Researcher: The target is an Enterococcus protein containing a polymorphic toxin type 50 domain: MKDFRYDNKYDNIRSKINAEKFNRHIRGTKEYEAYLARGTRTGQAPSYLTISAKKAQQLISENVKDFNIAKQRIDFGSNIGYYVDQKTGKTQATTVGVVHVSKTGIHIVPTRPRGG

The starting binder is a nanobody: QLQLVESGGGLVQAGGSLRLSCTASGRFEVMGWFRQGPGKEREFVALIDLEDGDTIYADSVKGRFTISRDNAKNTLYLQMNSLKSEDTAVYYCAASFDPEALGDEYDYWGKGTRVTVSS

Modelled complex:
């Protein structure tokens, strides 16, 4: 899988979870339901986390070395949730997420498992 | 059939400006600009999250290029100022329904528009 790096232009909060963006990936929340209702062209559900915000914050603290990178793929080494392939609908447990850093905080979105 | 159509490329003197446009035929979660210079790998230039308007720029263009959008026209723009010879490339508009797409994981690509910066 080919990665590339973005430079983050924001200079405010970089390491604290953005609750709204985090909740977009937590099934059963209003943010998740709103995200799901906007839909994708494919009709597939978004990828979702199965860890708490507290656990996600811990994983970020332990695994993110450079908070100036706006998007980066990280293998956290433990299950964080489920990747949903937007082309096929195939759903796979994953230890891998994309970490997003923005002016409003940080969050994790599950992505394609390592090797798969 | 979703399409991305770029325009606005051309020949320009170093220090000059150009504005690229990309008209999309559908609604995406993320759009961005990539470029490929002669003999080089394709590289990221800029992106915008179409939900919240957050923007990200490559270091090489920060402060000189501005990405923006016109939601009514479904059009993405790249304003390029203070152009340098190293900005010579084919510029591609790209988009995805997956806001987590990185690099060549973008599924929809335009044909590209050529920018040549002469010194």
């Amino acid at each position: 899988m080919k990665d590339f790096r973005y430079d983050n232009k924001y200079d405010n909060i970089r390491s604290k979870i953005n609750a709204e963006k985090f909740n977009r990936h937590i099934r059963g929340t209003k943010e998740y339901e709103a995200y799901l209702a906007r839909g994708t062209r494919t009709g597939q559900a978004p990828s979702y986390l199965t860890i708490s915000a507290k656990k996600a914050q811990q994983l970020i603290s332990e695994n993110v070395k450079d908070f100036n990178i706006a998007k980066q793929r990280i293998d956290f080494g433990s299950n964080i949730g489920y990747y949903v392939d937007q082309k096929t609908g195939k759903t796979q447990a994953t230890t891998v997420g994309v970490v997003h850093v923005s002016k409003t905080g940080i969050h994790i979105v599950p992505t394609r498992p390592r090797g798969g | 059939q979703l399409q991305l159509v770029e325009s606005g490329g051309g020949l320009v003197q170093a220090g000059g400006s150009l504005r690229l446009s990309c008209t999309a035929s559908g609604r995406f979660e993320v759009m961005g600009w990539f470029r490929q210079g002669p003999g080089k790998e394709r590289e990221f230039v800029a992106l915008i999250d179409l939900e919240d308007g957050d923007t990200i720029y490559a270091d090489s263009v920060k402060g000189r290029f501005t990405i923006s959008r016109d939601n009514a026209k479904n059009t993405l723009y790249l304003q390029m100022n203070s152009l340098k010879s190293e900005d010579t490339a084919v510029y591609y508009c790209a988009a995805s329904f997956d806001p987590e797409a990185l690099g060549d994981e973008y599924d929809y690509w335009g044909k590209g528009t050529r920018v040549t910066v002469s010194s």

Where do they meet?

Modeller: At a largely basic site. Binder D52 and D54 form salt bridges with target K21, and binder E51, E105 and D107 pair with target R38, R73 and K87, respectively. Binder I56 and L102 lie against target Y6 and K71, while binder E100 rests on the strands carrying target V98, H100 and V109. Numbering is sequential along each chain and follows no antibody scheme. All structures and binding effects here are computed, not measured, and may be mistaken.

Researcher: Will L102M let the binder engage the target more strongly?

Modeller: No, about as strongly, by prediction. Leucine contacts target Y6, K71 and R73, whereas methionine keeps K71 and trades the others for F4 and Q72. The exchange appears even, and the starting sequence remains the working design.

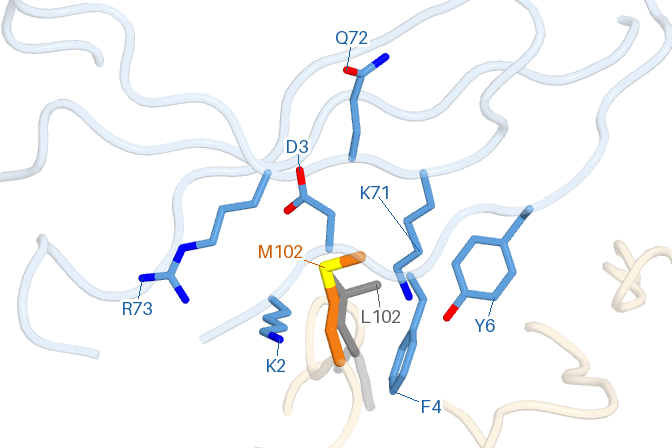
L102M near target F4, Y6, K71, Q72 and R73, with the old side chain gray, the new one orange and target residues blue. Dashes in these pictures mark polar contacts in a single prediction; the text follows the consensus of the predictions, so the two can differ.

Researcher: Is L102Y neutral as far as binding goes?

Modeller: No, it's predicted to be detrimental. The variant cannot be placed reliably on the target. Since methionine is tolerated, the space beside target K71 may accept a flexible aliphatic chain more readily than a bulky, rigid ring.

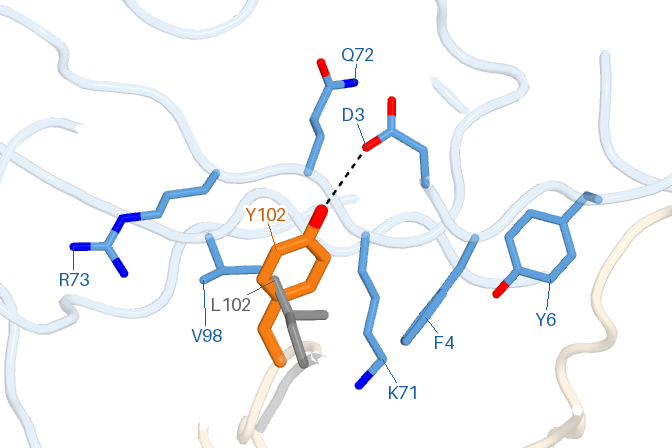
L102Y near target Y6, K71 and R73.

Researcher: Is D54K an improvement over the working design?

Modeller: No, it's a predicted step backward. Aspartate pairs with target K21, and lysine would replace that attraction with repulsion. That is a likely explanation, though the variant's pose is uncertain.

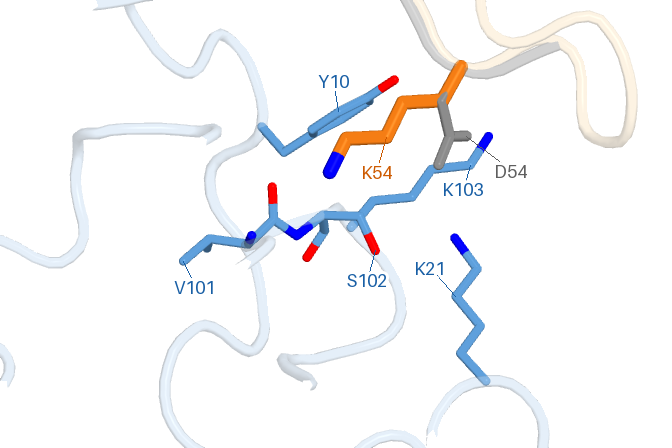
D54K laid onto the earlier design's pose, near target Y10, K21 and K103.

Researcher: Any binding benefit from D52S?

Modeller: None, it's a predicted liability. Binder D52 also bridges to target K21, and the serine variant finds no dependable pose. A short, neutral side chain probably cannot replace that charge pair.

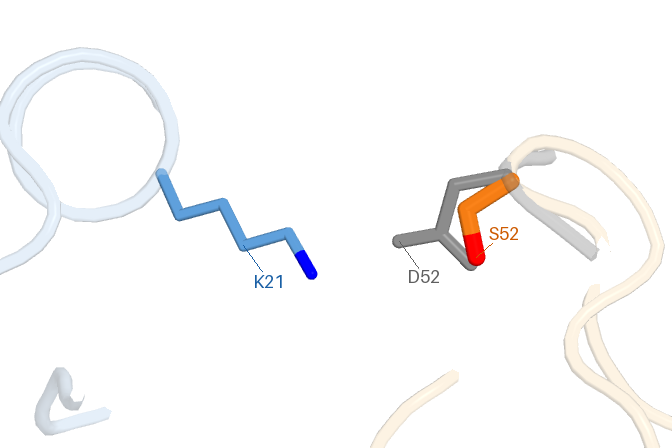
D52S laid onto the earlier design's pose, beside target K21.

Researcher: Will P99K make the binder hold on more strongly?

Modeller: No, predicted binding is about the same. Position 99 hydrogen-bonds to target K71 through its backbone, which lysine preserves. The new positive charge sits near target R24, and binder D107 gains packing against target K87, with no evident net effect.

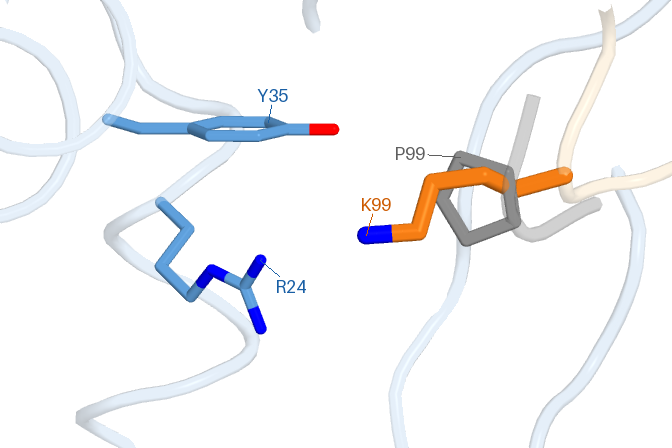
P99K near target R24 and Y35.

Researcher: Is Y108D a neutral substitution?

Modeller: Yes, it's modelled as neutral. Neither residue makes a lasting contact with the target. Elsewhere, binder E29 settles against target T42, without apparent benefit.

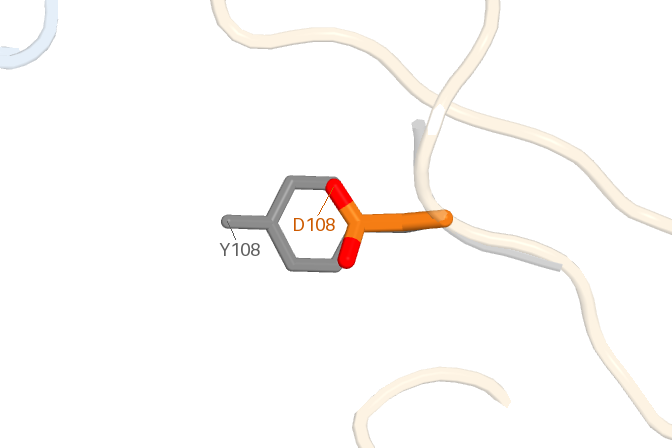
Y108D with the old binder laid onto the new pose and no target residue close enough to draw.

Researcher: Does E29A improve on the working design?

Modeller: Yes, it's a predicted improvement, and it is carried forward. Neither glutamate nor alanine touches the target consistently, so the effect seems indirect. Binder L50 now meets target R41, while binder E51 gives up its salt bridge to target R38, leans on T40 and hydrogen-bonds to the R41 backbone. Removing the glutamate may help the binder settle against this target loop.

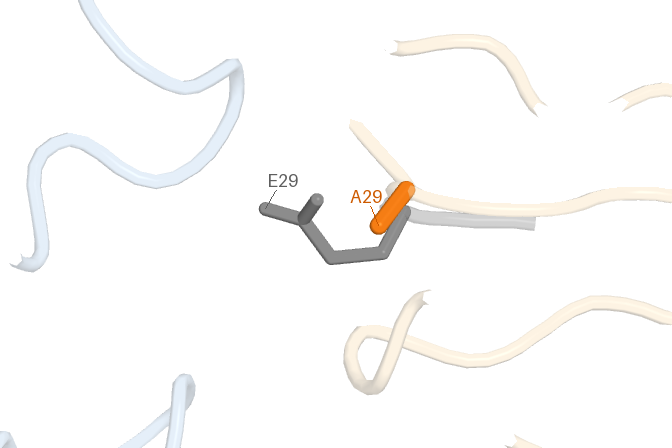
E29A with the old binder laid onto the new pose and no target residue close enough to draw.

Researcher: Does binding gain anything from I56Q?

Modeller: No, it's predicted to be a large liability. Isoleucine sits against target A70 and K71, and with glutamine no reliable arrangement emerges. A polar amide is probably a poor partner for the alanine methyl and the lysine's hydrocarbon stem.

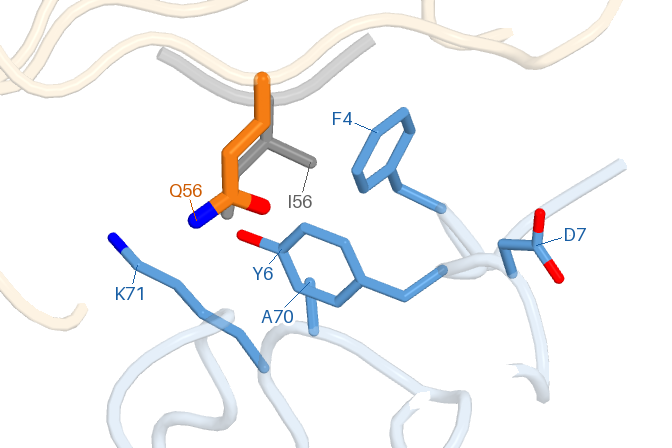
I56Q near target Y6, A70 and K71.

Researcher: Will E51Y let the binder engage more strongly?

Modeller: Yes, far more strongly in the prediction, and it joins E29A in the working design. Glutamate lies along target loop residues T40 and R41, whereas tyrosine nestles among the helical R24, Y35 and R38. Its ring plausibly suits their flat guanidinium and aromatic surfaces. The pose also shifts: binder L2 reaches target R41 and binder R27 engages target G39 and T40, while binder F28 and L50 lose contacts with R41. That repositioning may contribute.

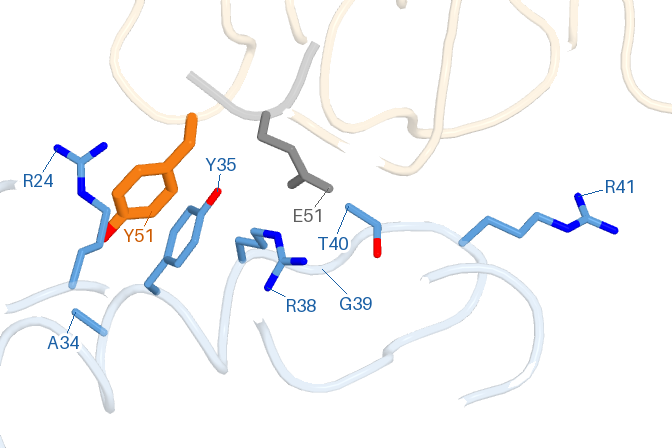
E51Y among target R24, Y35, R38, T40 and R41.

Researcher: Is D107N neutral for binding?

Modeller: Yes, neutral as computed. Aspartate forms a salt bridge with target K87, which asparagine only grazes. The pair seems to contribute little, as is common for salt bridges exposed to water.

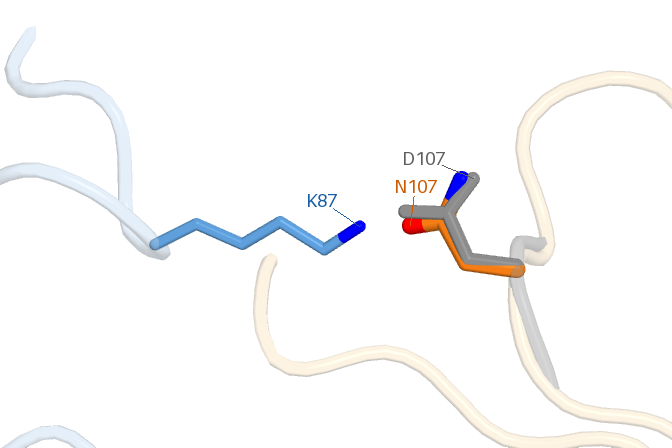
D107N beside target K87.

Researcher: Is the Y106K variant an improvement?

Modeller: No, it's a large predicted step backward. Binder Y106 has no persistent target contact and the variant's placement is unresolved, so contacts don't explain this. The tyrosine might support the shape of the nanobody's long binding loop.

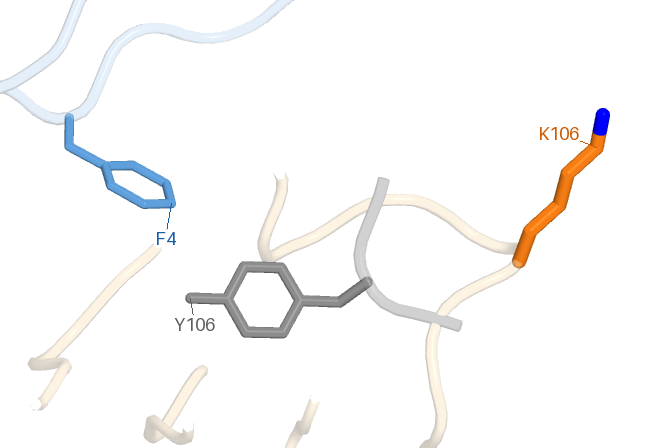
Y106K laid onto the earlier design's pose, with target F4.

Researcher: Any binding benefit from R27Y?

Modeller: No benefit and no harm are expected. Arginine hydrogen-bonds to the backbone of target R38 and G39, rests on T40 and makes a main-chain bond with R41. Tyrosine instead lies against R41 in a shifted pose, where binder L2 and F97 lose that residue. The new packing may offset the losses, and R27 stays.

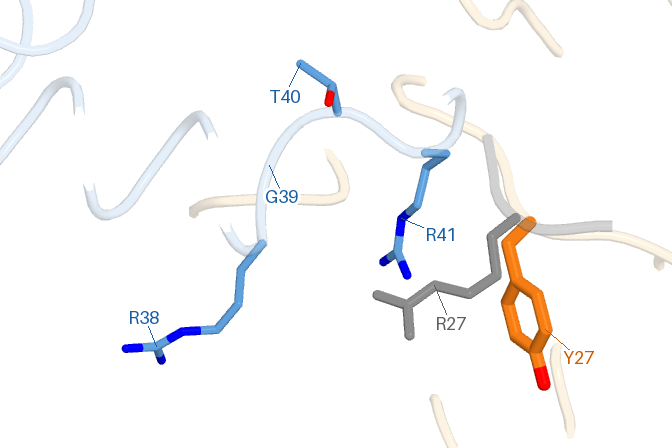
R27Y beside target R38, G39, T40 and R41.

Researcher: Will E100T strengthen the binder's hold?

Modeller: Yes, predicted binding is stronger, and the working design takes it on. Threonine keeps glutamate's contacts with target V98 and V109, but moves its other packing and its hydrogen bond from target H100 to T111. Its methyl and hydroxyl may suit this partly nonpolar patch better than a carboxylate. Elsewhere, binder S25 gains a backbone hydrogen bond to target R41, and binder R27 loses its bond to target G39 and meets R38 despite their like charges.

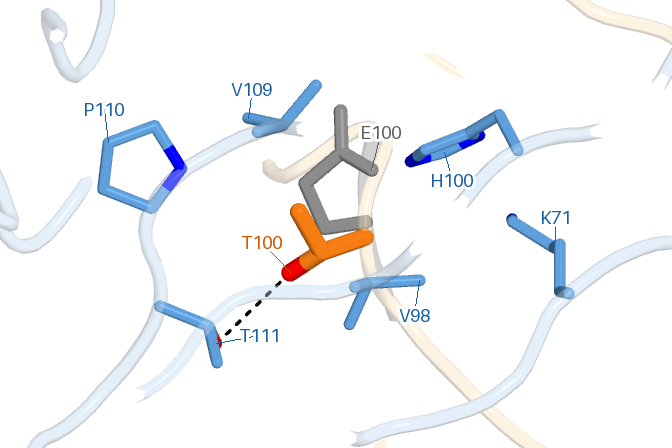
E100T near target V98, H100, V109 and T111.

Researcher: Is D52E a neutral change?

Modeller: No, it's predicted to be strongly detrimental. Both acids bridge to target K21 and R24, but the longer glutamate also comes near the negatively charged target E20. The pose shifts, and although binder F44 gains target F4, binder R27 loses its hold on target T40 and R41, and binder D98 leaves target Q86. Reach appears to matter here as well as charge.

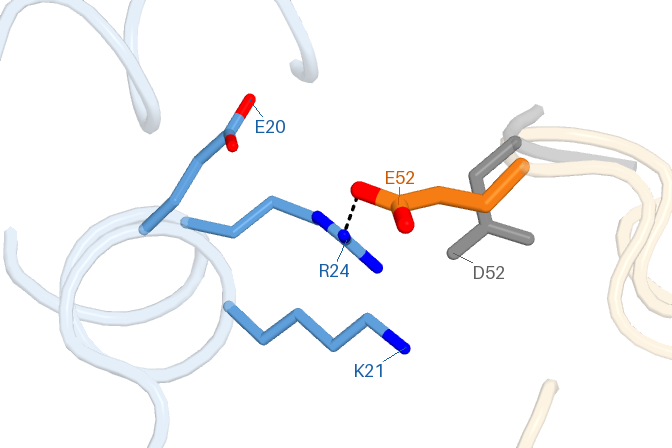
D52E near target E20, K21 and R24.

Researcher: With T100 now in place, is D107N an improvement?

Modeller: No, it's modelled as on par. The salt bridge to target K87 again gives way to a glancing touch, which supports the view that this charge pair is dispensable. The working design keeps D107.

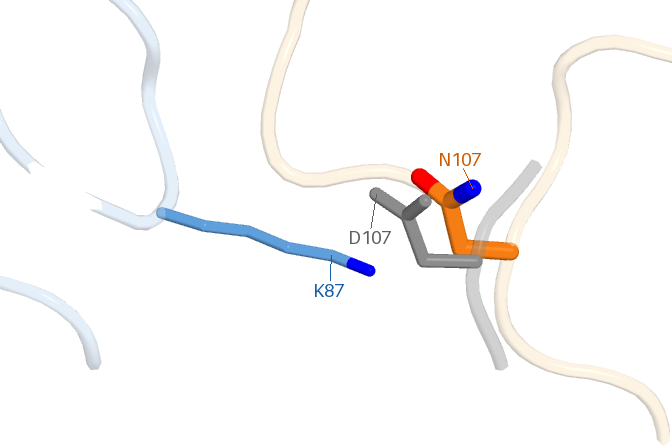
D107N next to target K87.

Researcher: Is there any benefit from Y51F?

Modeller: Neither benefit nor harm is predicted. Phenylalanine keeps the contacts with target R24, Y35 and R38 and adds A34, while binder S25 loses its bond to target R41. This suggests that the ring does the work and the hydroxyl is optional. Tyrosine stays.

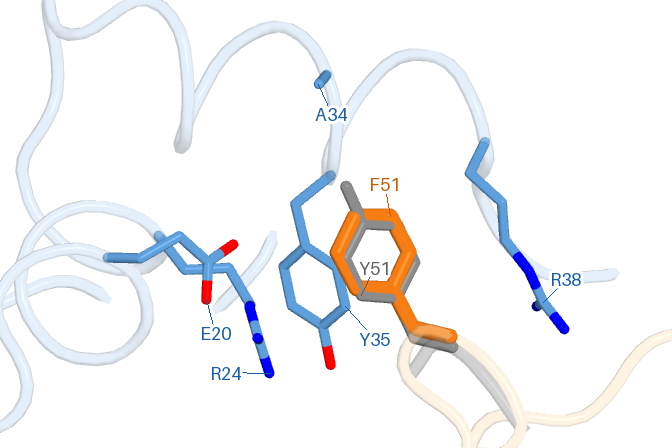
Y51F among target R24, A34, Y35 and R38.

Researcher: Will Y51E, restoring the starting residue, engage the target more strongly?

Modeller: No, less strongly, by prediction. Glutamate still touches target R24 and Y35 and forms a salt bridge with R38. However, the pose moves, and binder L2 and R27 lose contacts on the target's T40 and R41 loop. New packing by binder F44 and F97 apparently doesn't compensate. Even between arginines, a ring seems worth more here than an opposite charge.

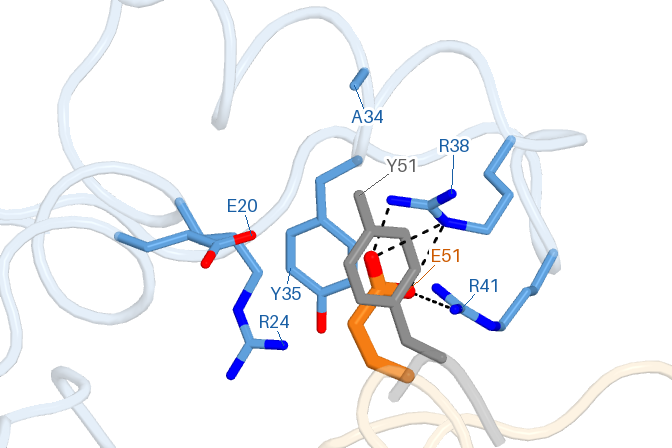
Y51E near target R24, Y35, R38 and R41.

Researcher: Is V30T neutral as far as binding goes?

Modeller: Yes, it's expected to be neutral. Valine only brushes target K71, and threonine has no stable contact. Binder E105 loses a salt bridge to target R112 at no evident cost.

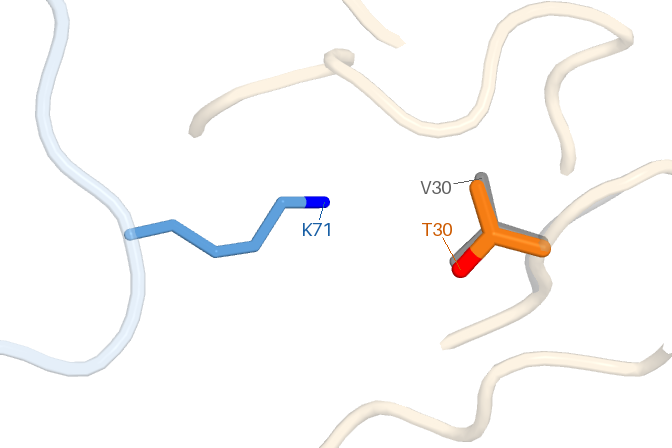
V30T near target K71.

Researcher: Is Y108F an improvement over the working design?

Modeller: No, predicted binding is on par. Tyrosine scarcely reaches target K87, and phenylalanine keeps no regular contact. Together with Y108D, this suggests a tolerant position at the edge of the interface.

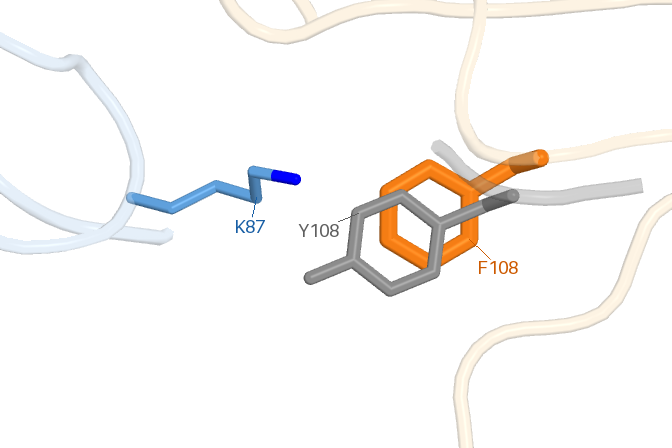
Y108F near target K87.

Researcher: Which design ranks highest overall?

Modeller: E29A+E51Y+E100T, which has a confidently modelled interface and far better predicted binding than the start: QLQLVESGGGLVQAGGSLRLSCTASGRFAVMGWFRQGPGKEREFVALIDLYDGDTIYADSVKGRFTISRDNAKNTLYLQMNSLKSEDTAVYYCAASFDPTALGDEYDYWGKGTRVTVSS

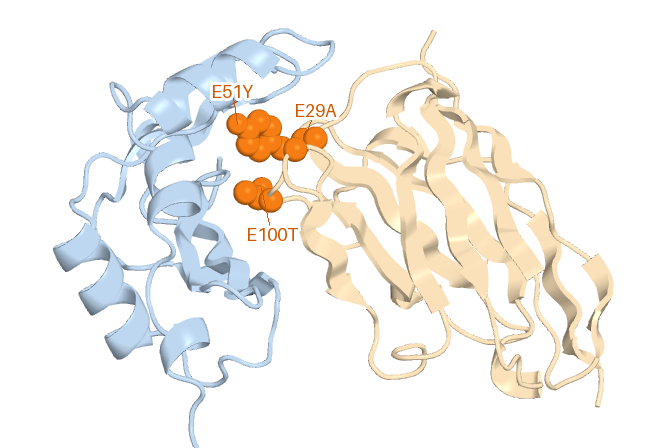
The whole final complex, with the target pale blue, the binder pale orange and the side chains of E29A+E51Y+E100T as orange spheres.

Researcher: What does this target want from a binder?

Modeller: The predictions favor an aromatic ring at binder position 51, either tyrosine or phenylalanine, against target R24, Y35 and R38. Beside it, they favor aspartates at 52 and 54 to pair with target K21, with 52 also reaching R24. Nonpolar side chains suit the area around target K71: isoleucine at binder 56, and leucine or methionine at 102. Threonine at binder 100 fits target V98, V109 and T111. Alanine at binder 29 and tyrosine at 106 are preferred too, probably for indirect reasons.

Binder positions 27, 30, 99, 107 and 108 tolerate the substitutions tried. The predictions argue against serine or glutamate at 52, lysine at 54 or 106, glutamine at 56 and tyrosine at 102. Although the site is basic, they favor acids only where these fit, above all at target K21, and prefer uncharged side chains that pack well at binder 51 and 100.